Mutating an antibody Fv against a Nocardioides immunity protein

The target was a contact-dependent growth inhibition system immunity protein from Nocardioides, possibly a single domain of it, with this sequence: MEGLTYLLMTYFHQDWDHAHSTWQGVIDEFLTDNPARVAQVPHDIDRLLANTPSDSQLSRAVVQMGMYYSPPEGERAWLAAVKDRIIHSLPGQSSARDQT

The starting design was an antibody Fv with these VH and VL sequences: VH: QVQLQESGPGLVKPSETLSLTCTVSGGSMSDVFWSWIRQPPGKGLEWIGYIFSVELPYYNPSLRSRVTISVDTSKNQFSLKLSSVTAADTAVYYCARNSVLVDEGNILDIIWGQGTMVTVSS VL: DIQMTQSPSSLSASVGDRVTITCQASQDIRKFLNWYQQKPGKAPKLLIYDASTLQTGVPSRFSGSGSGTDFTFTISSLQPEDIATYYCQQVLSTPKTFGLGTKVDIK

Co-folded model of the target and the binder:
């Protein structure tokens, strides 16, 4: 969980929207961080979602991990969107789909 | 069952460094928040800070300049160092554990140590 | 920092009485509030999380309610073993601040 905890603690703290008005902009800044840490986040999201079957448990977990942002679509849908955005920016993500 | 036990000197001189160790038995040392909390005699609880796993610390701003929390996974221990102590740092010190992921069915459990009294006296 | 104002600071009640303790946050903490029981010489014990959810193994006479800034903790029928100090704690943001506590005694 260290990749996701770092993302939430560092980028989604109380002042998360100071430099960027959207969470997508915040994620795009995070993509320029340490590549190994960035690449770990999709795996951490999968583990979190698999181990927090209720939305109440999930909400508590991400708040515990330092997330101040409250996504209007709920944390489960938001984390899926975060994972998707990161995956589409990783090296090698396009190779399987682009070759069809 | 996870158990926590605080250890360290009960008496520390002013201006010196308070150093405590929490020994963990059972449970994982990864994906866990390791916390220190203190309670002055007859007073309320004060959250000192935590560290996530081994590398992501966060400290109470009121203490941040004097606090270090670290983890030694090879010894199943985590520690508190509080520098430049005064009489105001006299308290019972508790270590505590939270798991982020469900472990034996509970990510919402907080487990506390028994507490250890530290007196700062010249 | 989020300040937690807890009241009363102490109370005395008879066995069987309803006991109510309140906690007010200086800003909106949604439902991210814990209630603890601390007996003399012991570490705090978590009773309630998410403002109203009982921790496993906690007797049903304990309950909590509220969201936002105003929270209530209730013991529906005070028992002799409930003599303790009770604390609220906000867990929305760091530092994870506590209320000053409510000491509950039996008359």
């Amino acid at each position: 969980m260290e990749g996701l905890t770092y993302l939430l603690m560092t980028y989604f703290h109380q002042d998360w929207d100071h430099a960027h008005s959207t969470w997508q902009g915040v994620i795009d800044e995070f993509l320029t961080d340490n590549p190994a840490r960035v690449a770990q986040v999709p795996h951490d999201i999968d583990r979190l979602l698999a181990n927090t079957p209720s939305d109440s448990q999930l909400s508590r977990a991400v708040v515990q991990m330092g997330m101040y942002y409250s996504p209007p679509e709920g944390e489960r849908a938001w984390l899926a969107a975060v994972k998707d955005r990161i995956i589409h920016s990783l090296p090698g993500q396009s190779s399987a789909r682009d070759q069809t | 069952q996870v158990q926590l036990q605080e250890s360290g000197p009960g008496l520390v001189k002013p201006s010196e460094t308070l150093s405590l160790t929490c020994t963990v038995s059972g449970g994982s040392m990864s994906d866990v928040f390791w916390s220190w909390i203190r309670q002055p005699p007859g007073k309320g609880l004060e959250w000192i800070g935590y560290i996530f796993s081994v590398e992501l610390p966060y400290y109470n701003p009121s203490l941040r300049s004097r606090v270090t929390i670290s983890v030694d996974t090879s010894k199943n221990q985590f520690s508190l160092k509080l520098s430049s102590v005064t009489a105001a740092d006299t308290a019972v010190y508790y270590c505590a554990r939270n798991s982020v992921l469900v472990d034996e069915g509970n990510i919402l459990d907080i487990i506390w140590g028994q507490g250890t009294m530290v007196t700062v006296s010249s | 920092d989020i300040q937690m104002t807890q009241s009363p600071s102490s109370l005395s009640a008879s066995v069987g009485d309803r006991v109510t303790i309140t906690c007010q946050a200086s800003q909106d903490i949604r439902k991210f509030l814990n209630w603890y029981q601390q007996k003399p010489g012991k570490a705090p014990k978590l009773l309630i999380y998410d403002a109203s959810t009982l921790q496993t193994g906690v007797p049903s006479r304990f309950s909590g309610s509220g969201s936002g800034t105003d929270f209530t903790f209730t013991i529906s029928s005070l028992q002799p073993e409930d003599i303790a100090t009770y604390y609220c704690q906000q867990v929305l943001s760091t530092p994870k601040t506590f209320g000053l506590g409510t000491k509950v005694d039996i008359k």

The site was mostly helical. It included the target's N-terminal stretch from Met1 to Met9, a helical stretch from Ser56 to Met65, and the loop residues Gln14, Tyr68 and Ser70. Residues are numbered sequentially along each chain, not by an antibody numbering scheme. Nothing was measured: all structures and outcomes here are computed predictions.

In the starting model, CDR-H1 and CDR-H2 of VH covered the target's N-terminal stretch, while VH Phe33 lay against target Gln64 and Met65. CDR-H3 reached target Met1, Leu48, Asn51, Arg60 and Met65. VL approached target Arg60, Val63 and Tyr68 and made polar contacts with target Gln14 and Glu75. Each mutant was built on, and compared with, the working design, meaning the best design so far. At first this was the starting design.

VL Phe32Ile + VL Tyr49Trp was predicted to be neutral for binding, so the working design stayed as it was. In CDR-L1, VL Phe32 had rested against target Arg60 and Val63, and the smaller isoleucine reached only Val63. At framework position 49, tryptophan lay against target Arg60 as tyrosine had, an arrangement that suits an aromatic ring and a flat guanidinium group. The salt bridges from VL Arg30 to target Glu75 and from VL Asp50 to target Arg60 disappeared, while the backbone of VL Asp28 gained a hydrogen bond to target Tyr68. Either the lost contacts mattered little or the gains offset them.

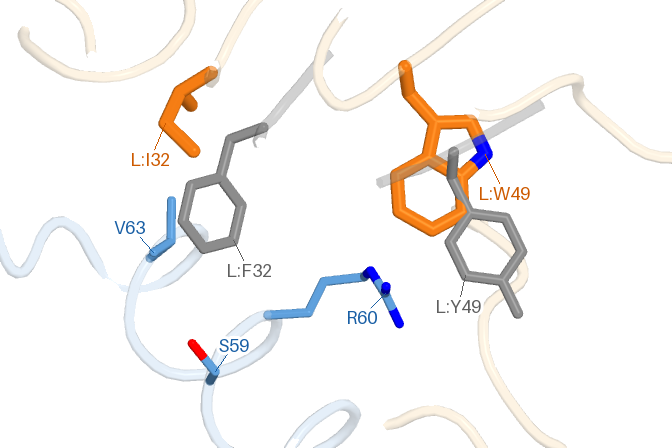
VL Phe32Ile + VL Tyr49Trp near target Ser59, Arg60 and Val63, with old side chains in gray, new ones in orange and target residues in blue, as in all the close-ups. Dashes in these pictures mark polar contacts in a single prediction; the discussion ignores those that don't recur across predictions.

VH Phe33His was predicted to impair binding severely and was discarded. The CDR-H1 phenylalanine had packed against target Gln64 and Met65. Histidine stayed against Gln64 and donated a hydrogen bond to its backbone, but lost Met65. Elsewhere, VL Lys31 gained a hydrogen bond to target Ser56, and contact with target Tyr68 passed from VL Leu92 to VL Ser93. This single mutation suggested that the position needed a nonpolar ring beside the methionine. A polar ring must shed water to enter an interface, and a new hydrogen bond may not repay that cost.

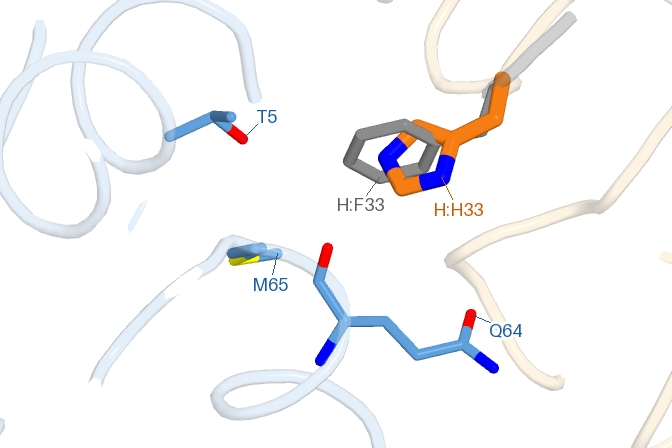
VH Phe33His with target Thr5, Gln64 and Met65.

With VH Glu55Pro + VL Arg30Ser, the Fv was predicted to bind worse, and the pair was dropped. VH Glu55 in CDR-H2 had touched target Glu2 despite their like charges, and VL Arg30 in CDR-L1 had formed a salt bridge with target Glu75. Neither replacement held a lasting contact. CDR-H2 also rearranged its contacts: VH Val54 took over from VH Ser53 at target Glu2, and VH Leu56 exchanged target Thr5 for Met9. Proline removed a possible repulsion but may have distorted the loop, and serine was probably too short to replace arginine. The blame could not be divided.

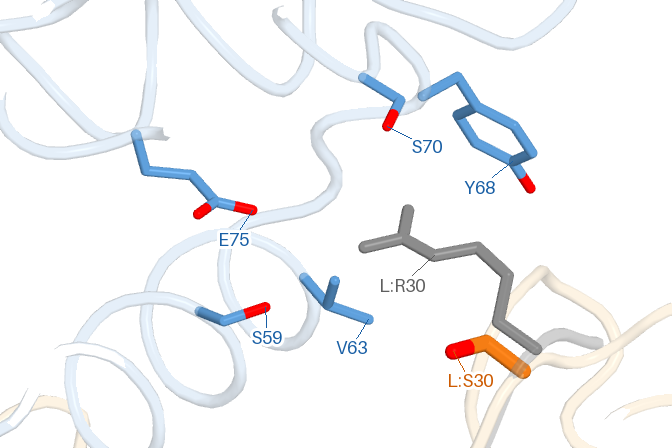
VL Arg30Ser with target Ser59, Val63, Tyr68, Ser70 and Glu75.

VH Tyr50Met + VH Leu108Asp left predicted binding about the same and was not adopted. VH Tyr50 in CDR-H2 had lain against target Met9. The methionine made no consistent contact, but VH Tyr58 now met Met9 and perhaps compensated. In CDR-H3, VH Leu108 had packed against target Arg60, which the aspartate only grazed. An acid placed near an arginine therefore did not guarantee a salt bridge, which also requires suitable distance and orientation.

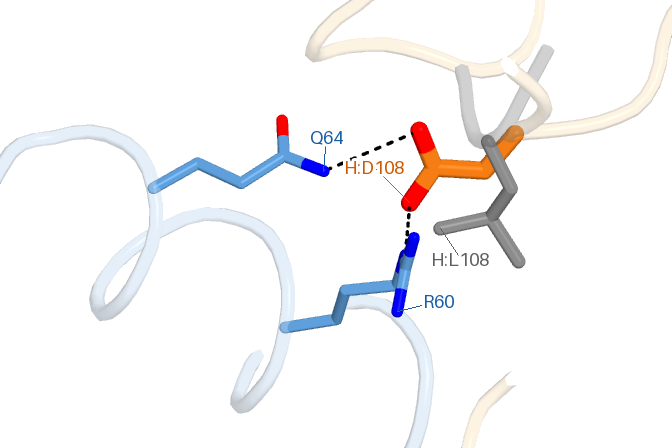
VH Leu108Asp with target Arg60 and Gln64.

VH Phe52Leu + VH Leu108Gln was predicted to be deleterious and was set aside. Leucine at CDR-H2 position 52 touched target Met1, Glu2 and Thr5, just as phenylalanine had. Glutamine at 108 kept target Arg60 and added Gln57, and other residues gained contacts too, so the contacts did not explain the decline. Because the previous mutant had tolerated a polar residue at 108, the loss of the broad aromatic face at 52 was a reasonable suspect, though it was never tested alone.

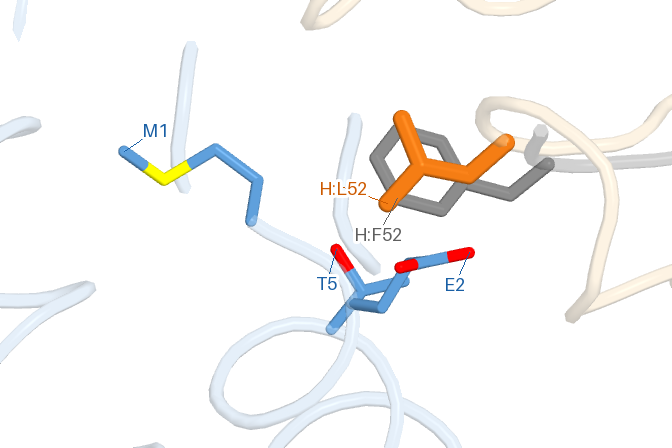
VH Phe52Leu with target Met1, Glu2 and Thr5.

VL Ser93Ala was predicted to improve binding, and this mutant became the working design. The CDR-L3 serine had hydrogen-bonded to target Gln14, whereas alanine packed against target Tyr68. Next door, VL Leu92 gained contact with target Val63, and VL Arg30 traded its salt bridge with target Glu75 for a hydrogen bond to target Ser70. Removing the hydroxyl apparently let CDR-L3 settle onto the nonpolar surface of Val63 and Tyr68. An exposed hydrogen bond competes with water and can be worth less than a well-placed methyl group.

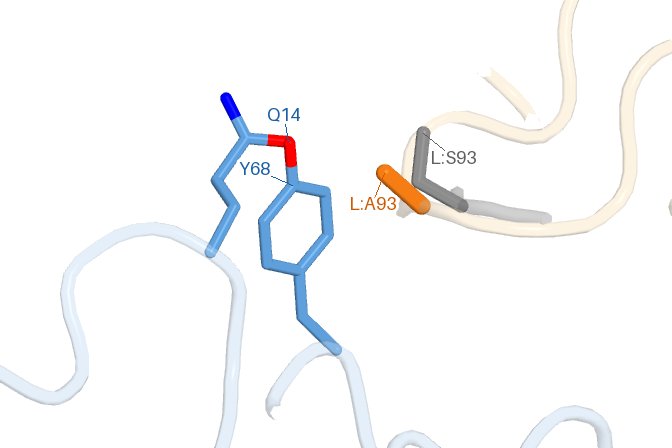
VL Ser93Ala with target Gln14 and Tyr68.

VH Leu56Gly, built on the design carrying VL Ala93, was predicted to bind worse and was not kept. In the working design this CDR-H2 leucine lay across target Glu2, Thr5, Tyr6 and Met9, along one face of the N-terminal helix. Glycine, with no side chain, lost all of these contacts. VH Phe33 gained contact with target Met9, evidently without making up the difference. The likely cause was lost hydrophobic packing, perhaps compounded by a more flexible loop.

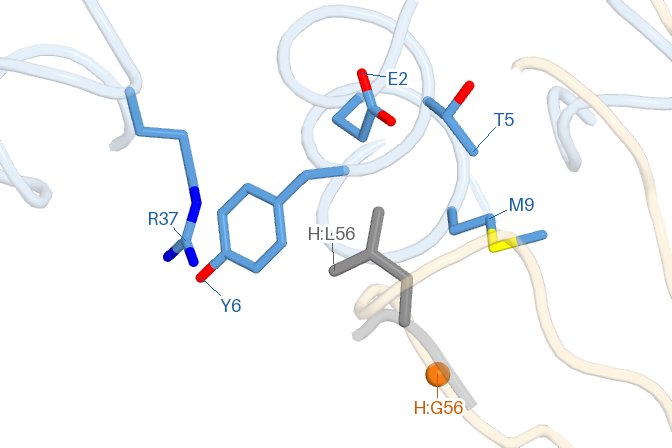
VH Leu56Gly with target Glu2, Thr5, Tyr6, Met9 and Arg37.

For VH Val54Ser + VH Tyr58Gln, the predicted effect on binding was neutral, and the working design was retained. Both positions were in CDR-H2. VH Val54 had only brushed target Glu2, so little was lost when serine made no regular contact. Glutamine at 58 lay against target Met9 as tyrosine had. VH Phe33 also gained Met9, while VH Glu55 stopped packing on target Glu2. These positions seemed more permissive than the leucine between them.

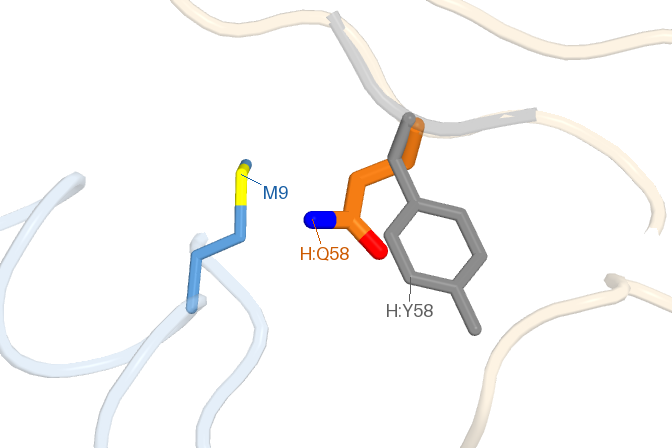
VH Tyr58Gln with target Met9.

VH Trp34Leu + VL Lys31Phe was predicted to bind far worse and was rejected. VL Lys31 in CDR-L1 had hydrogen-bonded to target Ser56. Phenylalanine could not do so and only skimmed target Ser59. VL Leu92 also lost target Tyr68, although VL Arg30 regained its salt bridge with target Glu75. Neither tryptophan nor leucine at VH position 34 engaged the target. A large residue there usually points into the domain and supports CDR-H1, so shrinking it may have unsettled neighboring VH Phe33. Either mutation, or both, could have caused the decline.

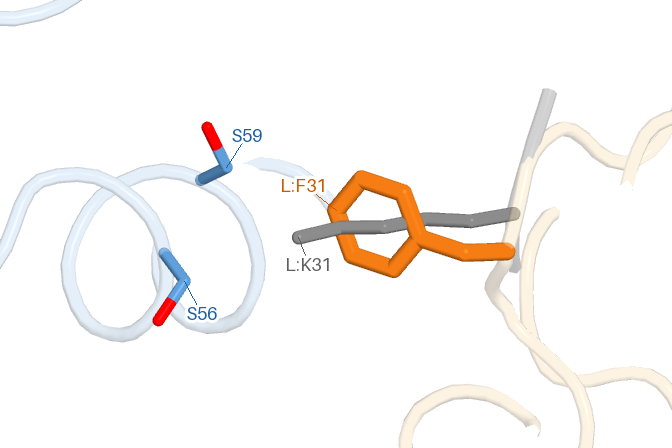
VL Lys31Phe with target Ser56 and Ser59.

VH Ser99Asn was predicted neither to improve nor to impair binding, and it was not carried forward. Serine and asparagine at this CDR-H3 position both made only glancing contact with target Gln64. VL Asp50 ceased to pack against target Arg60, with no evident cost. Exchanging small polar residues changed little where neither reached a partner properly.

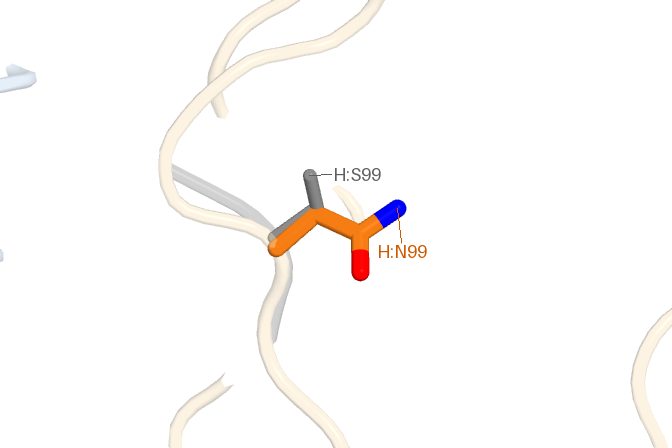
VH Ser99Asn, with no target residue near enough to be drawn.

VL Arg30Lys + VL Lys31Val was predicted to impair binding, so the working design stood. Lysine at 30 preserved both the positive charge and the hydrogen bond to target Ser70. Valine at 31 lost the hydrogen bond to target Ser56 and found nothing in its place. Both mutants that made VL position 31 nonpolar had now fared poorly, which suggested a preference for a long polar side chain. Each carried a second mutation, however, so this remained an inference.

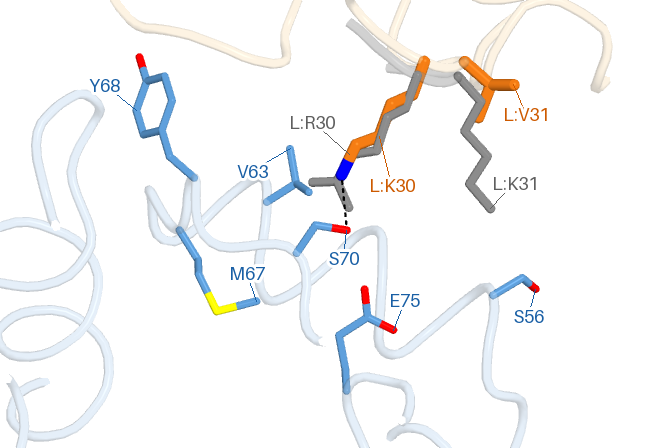
VL Arg30Lys + VL Lys31Val with target Ser56, Val63, Met67, Tyr68, Ser70 and Glu75.

With VH Asp31Leu, predicted binding hardly changed, and the aspartate was kept. This CDR-H1 residue had packed against target Met1, hydrogen-bonded to its backbone and formed a salt bridge with target Arg47. Leucine retained only the packing. Nearby, VH Phe33 gained target Thr5 and Met9, while VH Phe52 lost target Met1 and VH Ser53 lost target Glu2. The polar contacts looked valuable but were apparently replaceable, perhaps because burying a carboxylate costs about as much as its interactions return.

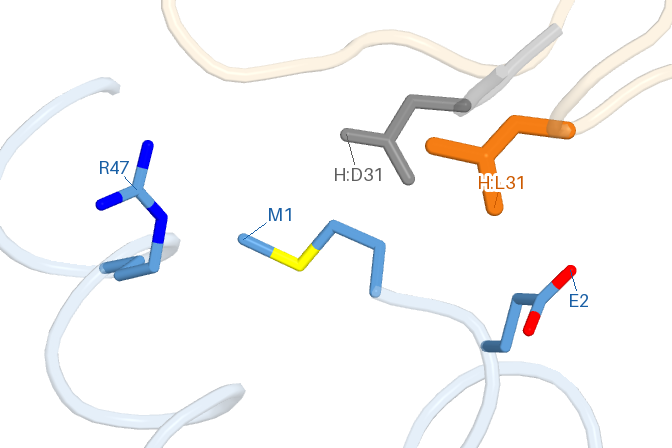
VH Asp31Leu with target Met1, Glu2 and Arg47.

VH Tyr58Trp + VL Asp28Ile was predicted to bind about as well as the working design and did not replace it. Tryptophan at 58 failed to maintain the tyrosine's contact with target Met9. At position 28 in CDR-L1, aspartate and isoleucine alike scarcely reached target Tyr68. Added hydrophobic surface presumably brought nothing because it was not buried against the target.

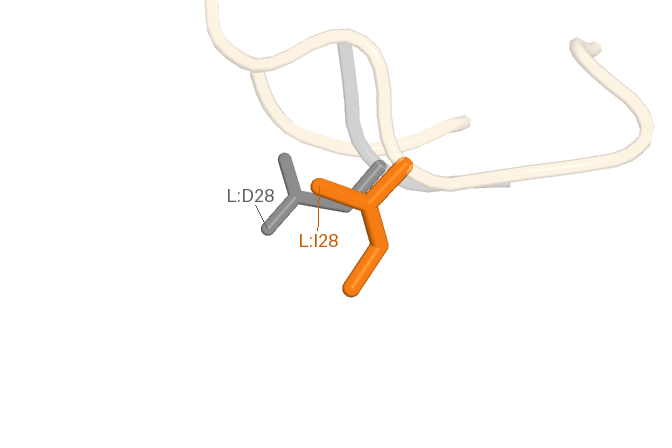
VL Asp28Ile, with no target residue near enough to be drawn.

VL Leu92Tyr was predicted to be deleterious and was discarded. The CDR-L3 leucine had packed against both target Val63 and Tyr68, whereas tyrosine kept only Val63. VL Arg30 also lost its hydrogen bond to target Ser70, and VL Asp50 its packing on target Arg60. A branched aliphatic side chain seemed to fit this patch better than a long, flat ring, which may have displaced its neighbors.

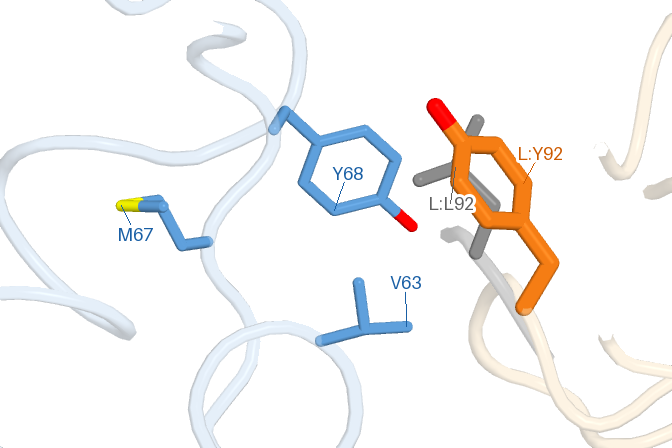
VL Leu92Tyr with target Val63, Met67 and Tyr68.

For VL Asp50Ser + VL Leu92Ala, binding was predicted to be much worse, and neither mutation was kept. VL Asp50 in CDR-L2 had packed against target Arg60 and formed a salt bridge with it, but serine hardly reached the arginine. Alanine at 92 lost target Tyr68 and only grazed Val63. Together with the tyrosine mutant, this suggested that position 92 needed a side chain of about leucine's size. The share owed to the salt bridge was uncertain, since the first mutant had lost it without a net penalty.

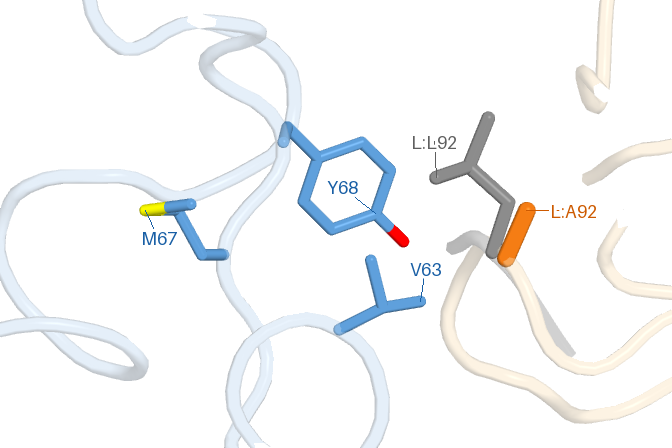
VL Leu92Ala with target Val63, Met67 and Tyr68.

VH Tyr58Trp on its own was predicted to be neutral, and tyrosine stayed. The larger ring made only marginal contact with target Met9, against which tyrosine had packed. This agreed with the earlier double mutants at this position and implied that VL Asp28Ile had been roughly neutral too, with no gain hidden by a matching loss.

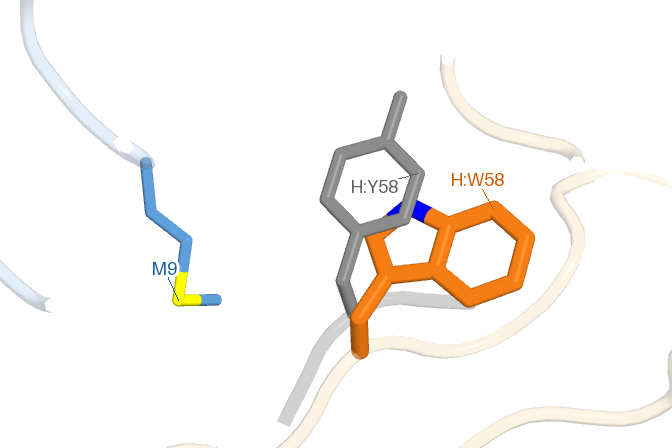
VH Tyr58Trp with target Met9.

VL Phe32Leu was predicted to impair binding greatly and was rejected. In the working design, VL Phe32 lay against target Ser59 and Val63, and leucine kept only Val63. VL Leu92 lost target Val63 and VL Arg30 lost target Ser70, while new contacts from VH Val100 to target Ala61 and from VH Ile107 to target Gln57 did not rescue the mutant. The ring may have helped seat CDR-L1 and CDR-L3 together. Yet isoleucine had been tolerated here, alongside VL Trp49 and before VL Ala93 was introduced. The need for an aromatic ring may thus have depended on its surroundings or on the shape of the replacement.

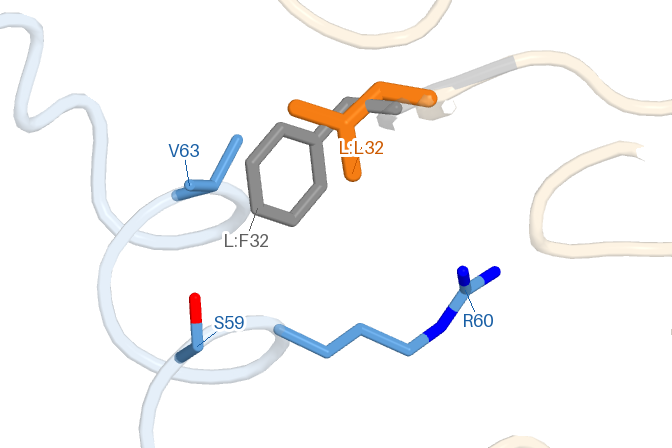
VL Phe32Leu with target Ser59, Arg60 and Val63.

VH Val100Leu + VL Thr94Asn was predicted to be beneficial, and both mutations entered the working design. VH Val100 in CDR-H3 had packed against target Met65. The longer leucine kept that contact and also reached target Met1 and Ala61. Neither threonine nor asparagine at position 94 in CDR-L3 held a contact with the target. VH Ser53 gained a hydrogen bond to target Glu2, although VH Asp31 came close to that same acid and VL Asp50 lost its packing on target Arg60. Better filling of a hydrophobic patch was the most plausible explanation, but an indirect contribution from the asparagine could not be excluded.

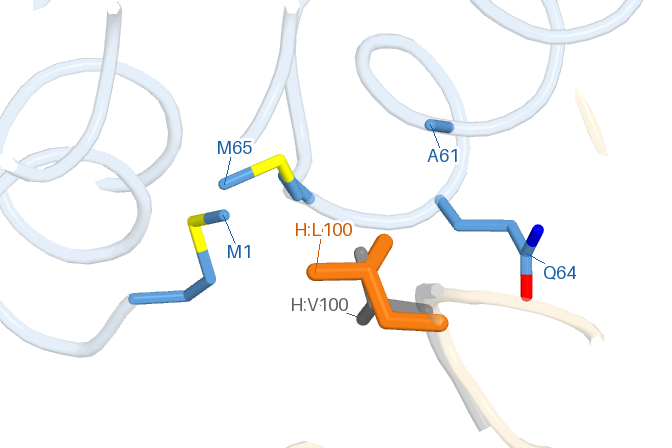
VH Val100Leu with target Met1, Ala61, Gln64 and Met65.

This mutant was the best design overall. It carried VH Val100Leu + VL Ser93Ala + VL Thr94Asn and was predicted to bind far better than the starting design, with a confidently modelled interface. Its sequences were: VH: QVQLQESGPGLVKPSETLSLTCTVSGGSMSDVFWSWIRQPPGKGLEWIGYIFSVELPYYNPSLRSRVTISVDTSKNQFSLKLSSVTAADTAVYYCARNSLLVDEGNILDIIWGQGTMVTVSS VL: DIQMTQSPSSLSASVGDRVTITCQASQDIRKFLNWYQQKPGKAPKLLIYDASTLQTGVPSRFSGSGSGTDFTFTISSLQPEDIATYYCQQVLANPKTFGLGTKVDIK

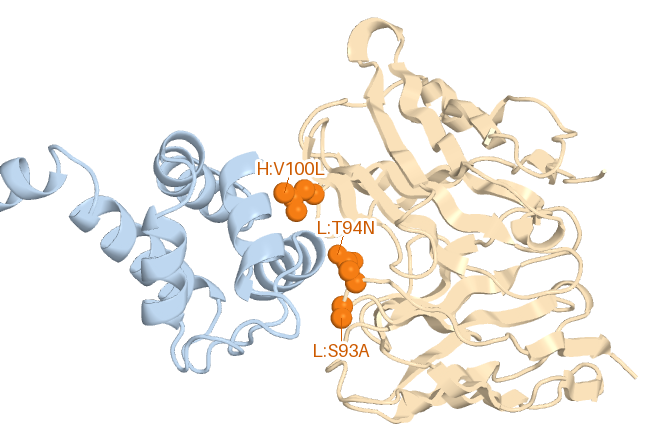
The whole final complex, with the target in pale blue, the binder in pale orange and the side chains that differ from the start as orange spheres.

Taken together, the predictions favored well-fitted nonpolar side chains on three parts of this target. Along the target's N-terminal helix, they favored leucine at VH 56 and, less certainly, phenylalanine at VH 52. Around target Met1, Ala61, Gln64 and Met65, they favored phenylalanine at VH 33 and probably leucine at VH 100. At target Val63 and Tyr68, they favored phenylalanine at VL 32, leucine at VL 92 and alanine at VL 93.

The case for polar contacts was weaker. Long basic residues at VL 30 and 31, able to reach target Ser70 and Ser56, and an aspartate at VL 50 facing target Arg60 seemed worth keeping, although none was mutated alone. VH positions 31, 50, 54, 58, 99 and 108 and VL position 28 tolerated substitution, some only as tested in pairs. The predictions disfavored histidine at VH 33, glycine at VH 56, leucine at VL 32, and a much larger or smaller residue at VL 92, and they counseled caution with proline at VH 55 or a smaller residue at VH 34. In these models, the fit of a side chain to the target's hydrophobic surface generally mattered more than an extra hydrogen bond or salt bridge.